# Tuning a minibinder against 6-carboxy-5,6,7,8-tetrahydropterin synthase

Our target is 6-carboxy-5,6,7,8-tetrahydropterin synthase from a Terriglobia bacterium.

Target sequence: MFRVTRQYRFAASHRLHAAGLSEEQNRVLYGKCNNPYGHGHNYVVDVSACGPTDERTGRVLDIRLLDQLVARQVLGPFEHRNLNAEVECFESVVPTSENLAAEICRRLKKNWSTAFPGEWPKLEKIRIAETTRNIFEIRTDEIE

Starting binder: SSYYYYYLYYRPSPDGKTIQLLLGYDDDDDDDDDDIVVAVATKKNGKWTLKTTKNVPGIKVELV

Every structure and binding effect we discuss is a computed estimate, and none has been tested at the bench.

## 1. L8W+P57Y+I59V

Binder L8 rests against target V4 and V60, P57 grazes target R6, and I59 touches target I63. With these mutations, predicted binding is reduced, and the variant has no reliable placement. Tryptophan may be too bulky where the backbone pairs with target V60 and L61, but we cannot separate the mutations.

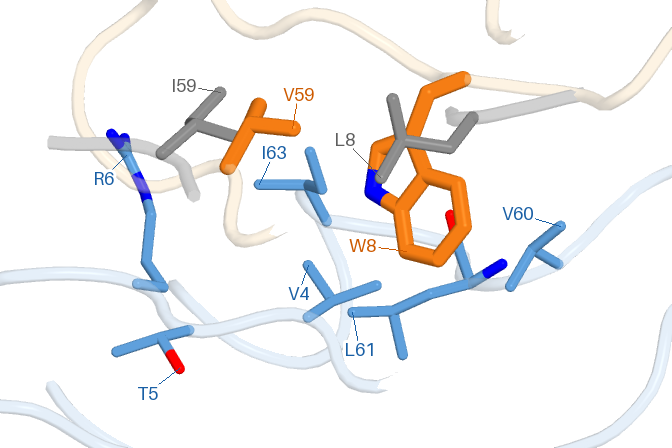
L8W and I59V overlaid on the earlier pose near target V4, V60 and I63, with old side chains gray, new ones orange and target residues blue. Only one of the repeated predictions is pictured each time, with dashes for its possible hydrogen bonds; the discussion ignores those that don't recur across predictions.

## 2. Y10A+I19L

Binder Y10 leans on target T53 and G58, while I19 has no lasting contact. Computed binding goes up sharply, making this the running best.

A10 keeps the backbone hydrogen bond to target G58 and still touches T53, and L19 brushes target F2. The ring therefore seems dispensable, though the contacts hardly explain so large a gain.

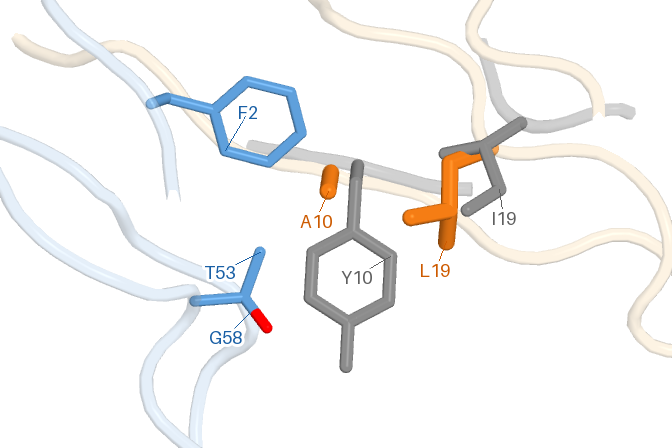
Y10A and I19L beside target F2, T53 and G58.

## 3. G58D+E62K+L63N

Binder G58 makes a backbone hydrogen bond to target Q7, E62 forms a salt bridge with target R3, and L63 lies against target F2. Predicted binding is greatly reduced, and the pose becomes uncertain. Plausibly, lysine repels the arginine that glutamate attracted, and polar asparagine makes a poor neighbor for phenylalanine.

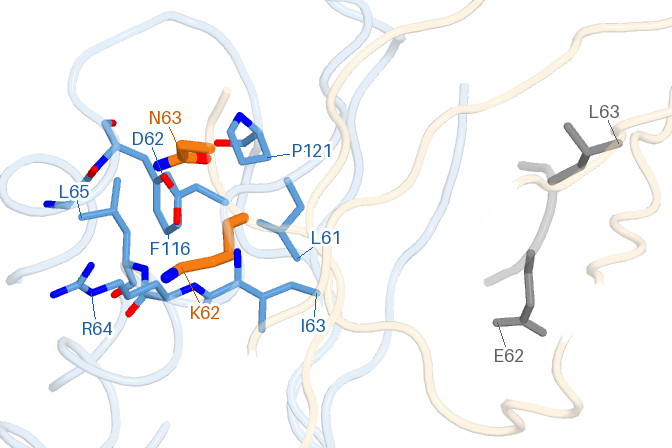
E62K and L63N overlaid on the earlier pose, with target L61 through L65 among the residues drawn.

## 4. Y6K+R11K

Binder Y6 touches target R64 and bonds through its backbone to I63 and R64; R11 makes no stable contact. Predicted binding is improved, and we carry both mutations forward.

K6 keeps the bond to target I63 and still touches R64, while K11 stays off the target. Next door, binder Y7 gains a hydrogen bond to target R59 and contact with D62, so the benefit may come from neighbors settling differently.

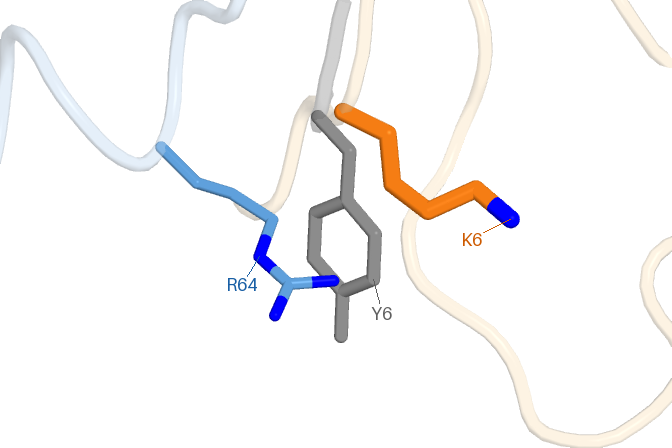
Y6K next to target R64.

## 5. I59M+K60R+V61M

Binder I59 now sits against target R6, K60 pairs its backbone with target T5, and V61 skims target F2 and R3. Computed binding drops steeply, with no dependable pose. Isoleucine and valine branch near the backbone and favor strands, so flexible methionines may loosen this pairing.

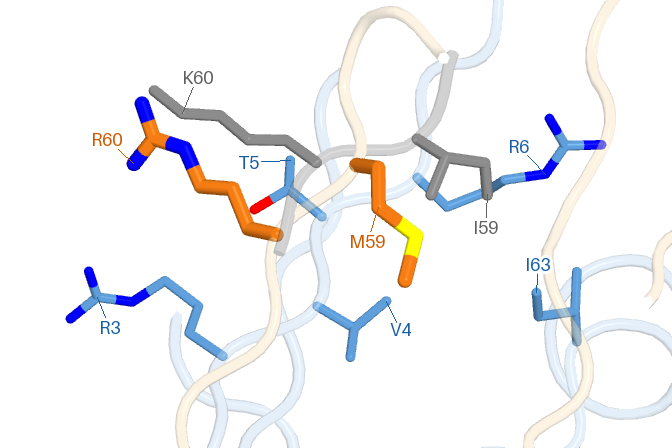
K60R and I59M overlaid on the earlier pose near target T5, R6 and I63.

## 6. K17N+T18I+I36V

None of these binder residues touches the target consistently. Computed binding goes up, and the variant becomes the running best.

The replacements also stay clear of the target. Elsewhere, binder Y3 gains a hydrogen bond to target R6, A41 meets target F2, and D26 loses its salt bridge to target R64. The effect is presumably indirect, perhaps through the binder's fold.

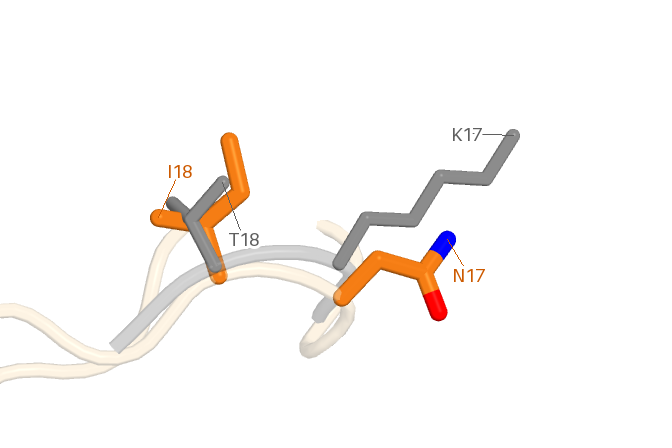
K17N and T18I, with no target residue near enough to draw.

## 7. Y7R+V64I

Binder Y7 hydrogen-bonds to target R59 and R64 and touches D62, while V64 covers target M1, F2 and R3. Predicted binding is reduced.

I64 preserves valine's contacts, but binder R7 gives up tyrosine's and puts a positive charge near target R59. That makes position 7 the likelier cause.

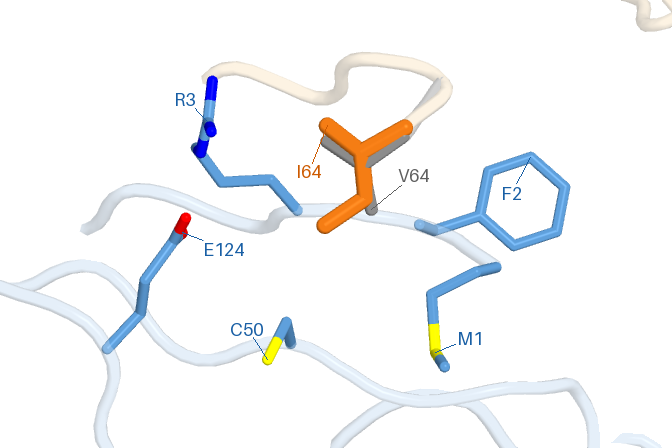
V64I beside target M1, F2 and R3.

## 8. L21I+I59P+V61Y

Binder L21 rests on target F2, I59 touches target R6, and V61 lightly meets target F2 and R3. Computed binding goes far down, and the model cannot settle on a pose. Proline has no backbone NH and tends to interrupt strands, although either companion mutation could contribute.

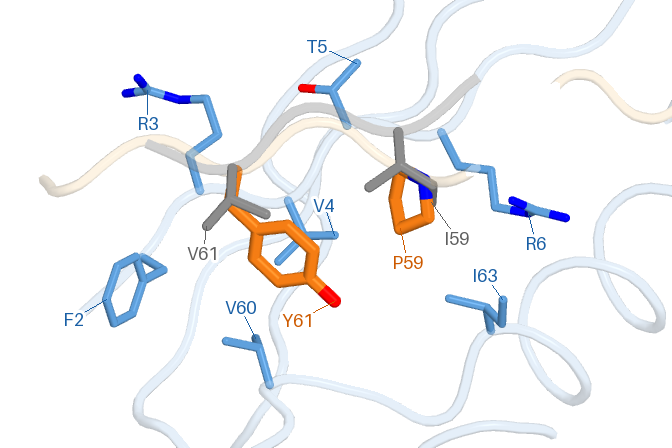
I59P and V61Y near target F2 through R6.

## 9. K6Y+L19I

Here we restore two starting residues: binder K6 currently contacts target I63 and R64, and L19 brushes target F2. Predicted binding is strongly reduced.

Y6 regains its backbone bond to target R64, and I19 still grazes F2. However, binder Y7 loses its hydrogen bond to target R64, and Y3 and Y5 let go of target R6. A local gain apparently comes at the neighbors' expense.

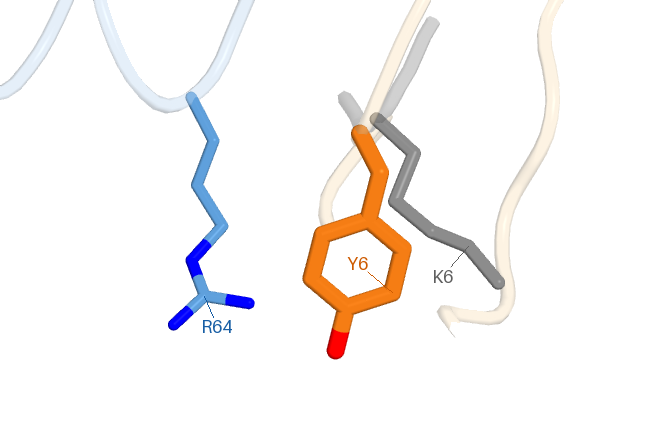
K6Y next to target R64.

## 10. K6I+D26Y+E62N

Binder K6 and D26 both touch target R64, and E62 pairs with the charge of target R3. Computed binding falls a long way.

I6 packs against target I63, and Y26 hydrogen-bonds to target R59. N62 keeps only the backbone bond to target R3, and binder Y3 and Y5 leave target R6. The new contacts seem unable to offset these losses, which include the salt bridge.

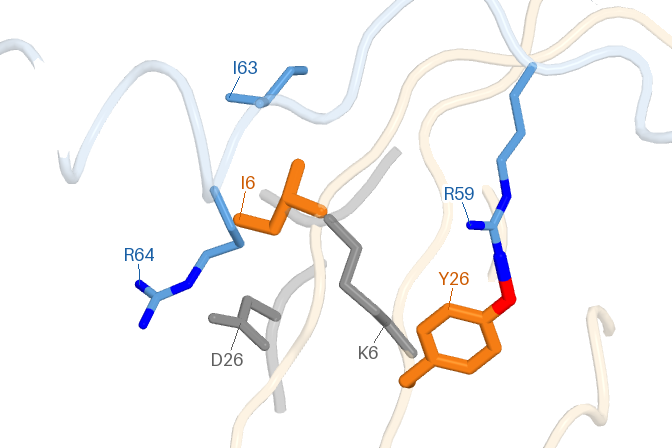
K6I and D26Y among target R59, I63 and R64.

## 11. Y7N+V61W+E62V

Binder Y7 spans target R59, D62 and R64, V61 skims target F2 and R3, and E62 holds target R3. Predicted binding is much reduced, leaving no trustworthy pose. Removing an aromatic ring and a salt bridge probably weakens both paired strands, and tryptophan may add crowding.

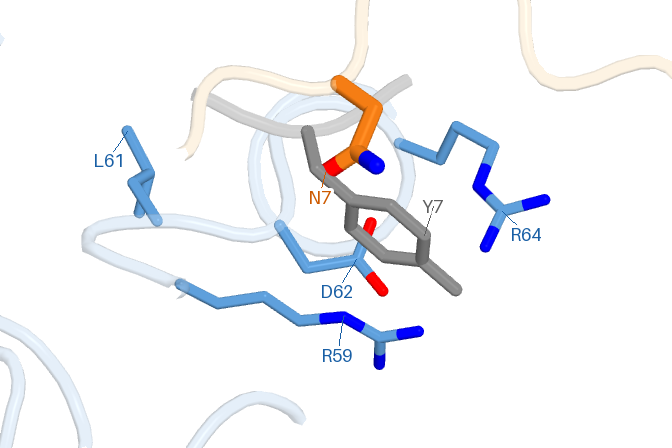
Y7N overlaid on the earlier pose near target R59, D62 and R64.

## 12. Y7Q+L21M+I59Y

Binder Y7 lies against target R59, D62 and R64, L21 against target F2, and I59 against target R6. We see a large fall in computed binding and an unresolved pose. Glutamine can hydrogen-bond but lacks tyrosine's broad face for arginine to lie on, which is one possible cause among these mutations.

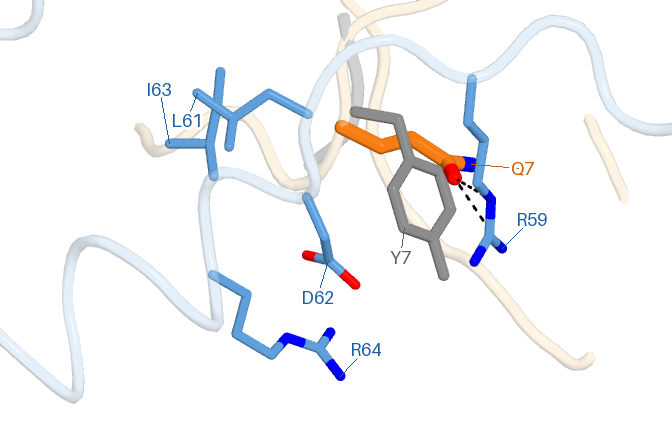
Y7Q with target R59, D62 and R64.

## 13. Y7H+V64A

Again we change binder Y7, which bonds to target R59 and R64, and V64, which covers target M1 through R3. Computed binding goes down.

A64 retains valine's partners. H7 still touches target R59 but loses the hydrogen bonds, suggesting that the smaller ring cannot reach across this site.

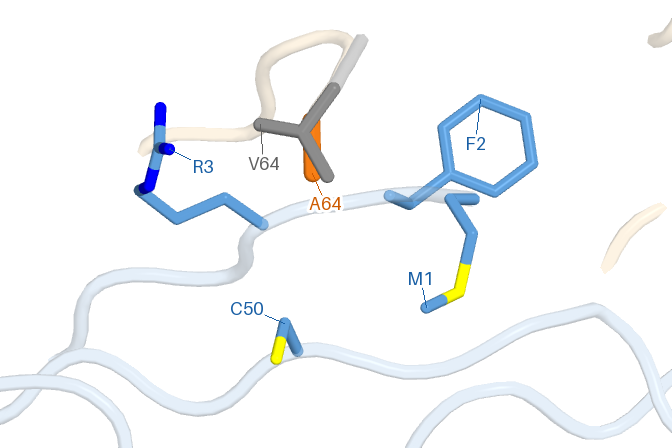
V64A beside target M1, F2 and R3.

## 14. Y9I+A41H+V61L

Binder Y9 leans on target R59, A41 touches target F2, and V61 grazes target F2 and R3. Predicted binding is severely reduced, and the placement is unreliable. Isoleucine removes an aromatic partner for the arginine, while histidine and leucine may crowd the phenylalanine.

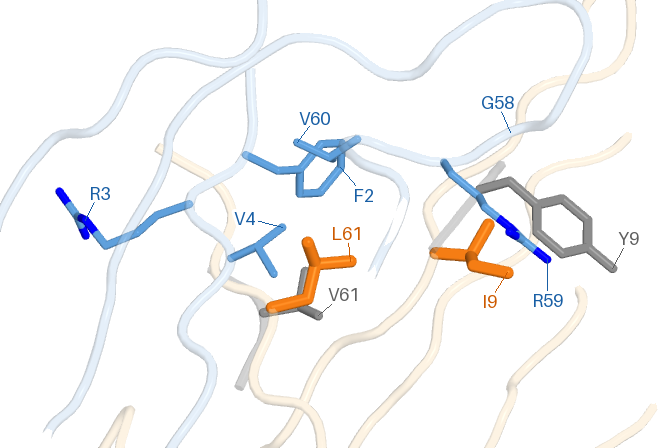
V61L and Y9I near target F2, R3 and R59.

## 15. G58P+V64I

Binder G58 and V64 make backbone bonds to target Q7 and M1, at opposite ends of one paired stretch. Computed binding goes down sharply.

Both bonds survive, P58 adds packing against target Q7, and I64 reaches target C50. Yet binder Y3 and Y5 lose target R6, and binder K6 sits near the like charge of target R64. Rigid proline may shift the fit, so added contact need not help.

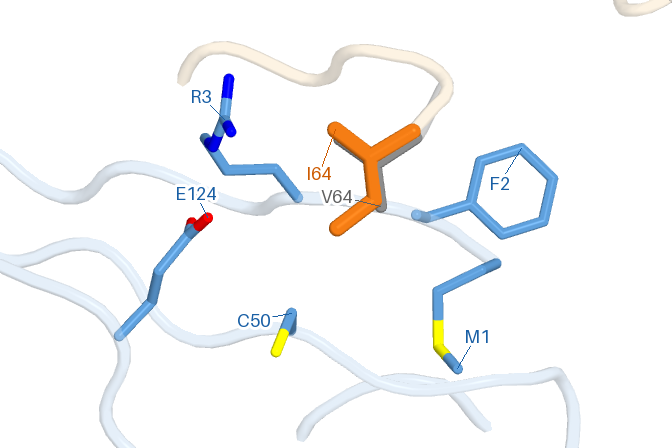
V64I with target M1, F2, R3 and C50.

## 16. Y5W+K6R

Binder Y5 touches target R6 and I63, and K6 contacts target I63 and R64. Predicted binding is reduced by a wide margin, with no clear pose. Both mutations preserve chemical class, so their extra bulk or different shape may be the difficulty.

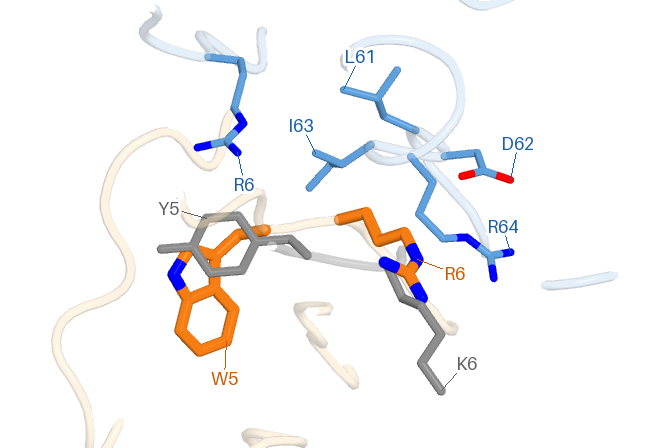
Y5W and K6R overlaid on the earlier pose near target R6, I63 and R64.

## 17. Y7R+L19Y

Binder Y7 bridges target R59 and R64, while L19 only brushes target F2. Computed binding goes down.

Y19 reaches target T53, but binder R7 merely grazes target L61 and I63, and Y9 loses target R59. Once more, arginine appears a poor substitute for tyrosine between the target's arginines.

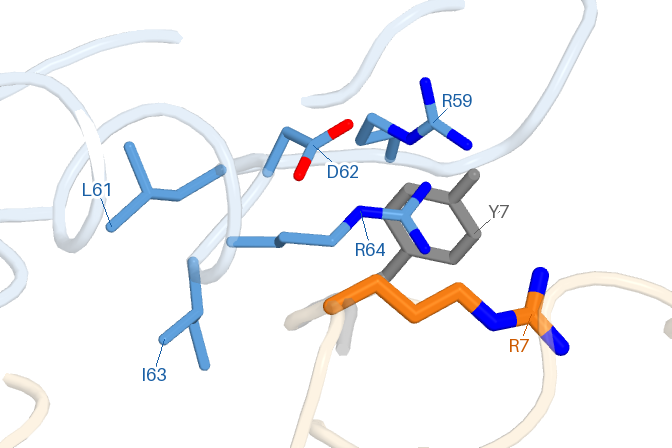
Y7R among target R59, L61, I63 and R64.

## What this target asks of a binder

The best design overall is variant 6, carrying Y6K+Y10A+R11K+K17N+T18I+I19L+I36V. Its modeled interface is confident, and its predicted binding is greatly improved over the start.

Final binder: SSYYYKYLYAKPSPDGNILQLLLGYDDDDDDDDDDVVVAVATKKNGKWTLKTTKNVPGIKVELV

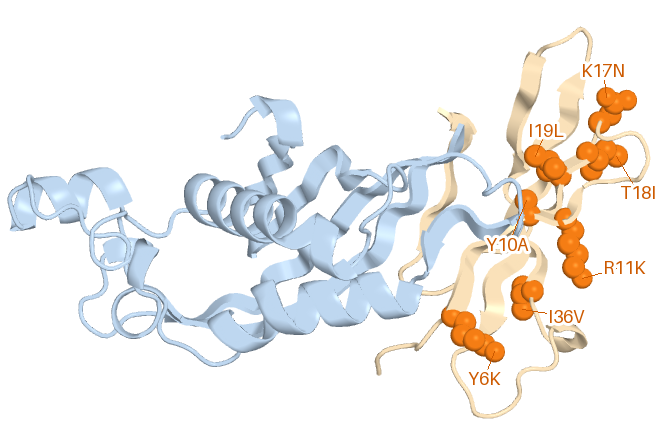
The final complex, with the target pale blue, the binder pale orange and side chains changed from the start as orange spheres.

The predictions favor backbone pairing along two stretches. Binder K6, L8 and A10 bond to the target between G58 and I63, while binder G58, K60, E62 and V64 follow the target from Q7 to M1.

Around that framework, they favor binder tyrosines facing arginines: Y3 and Y5 at target R6, Y7 between target R59 and R64, and Y9 at target R59. Binder E62 supplies the negative charge for target R3. Nonpolar side chains of modest size suit the rest, with binder L8 against target V4 and V60, and binder L21, A41, L50, L63 and V64 around target F2. Lysine at binder position 6 and alanine at 10 belong to the favored combination.

The predictions argue against replacing binder Y7 or E62, enlarging L8 or V61, swapping I59, or introducing proline at 58. Since every variant combines mutations, these preferences are inferences, with the firmest support where a position is changed repeatedly.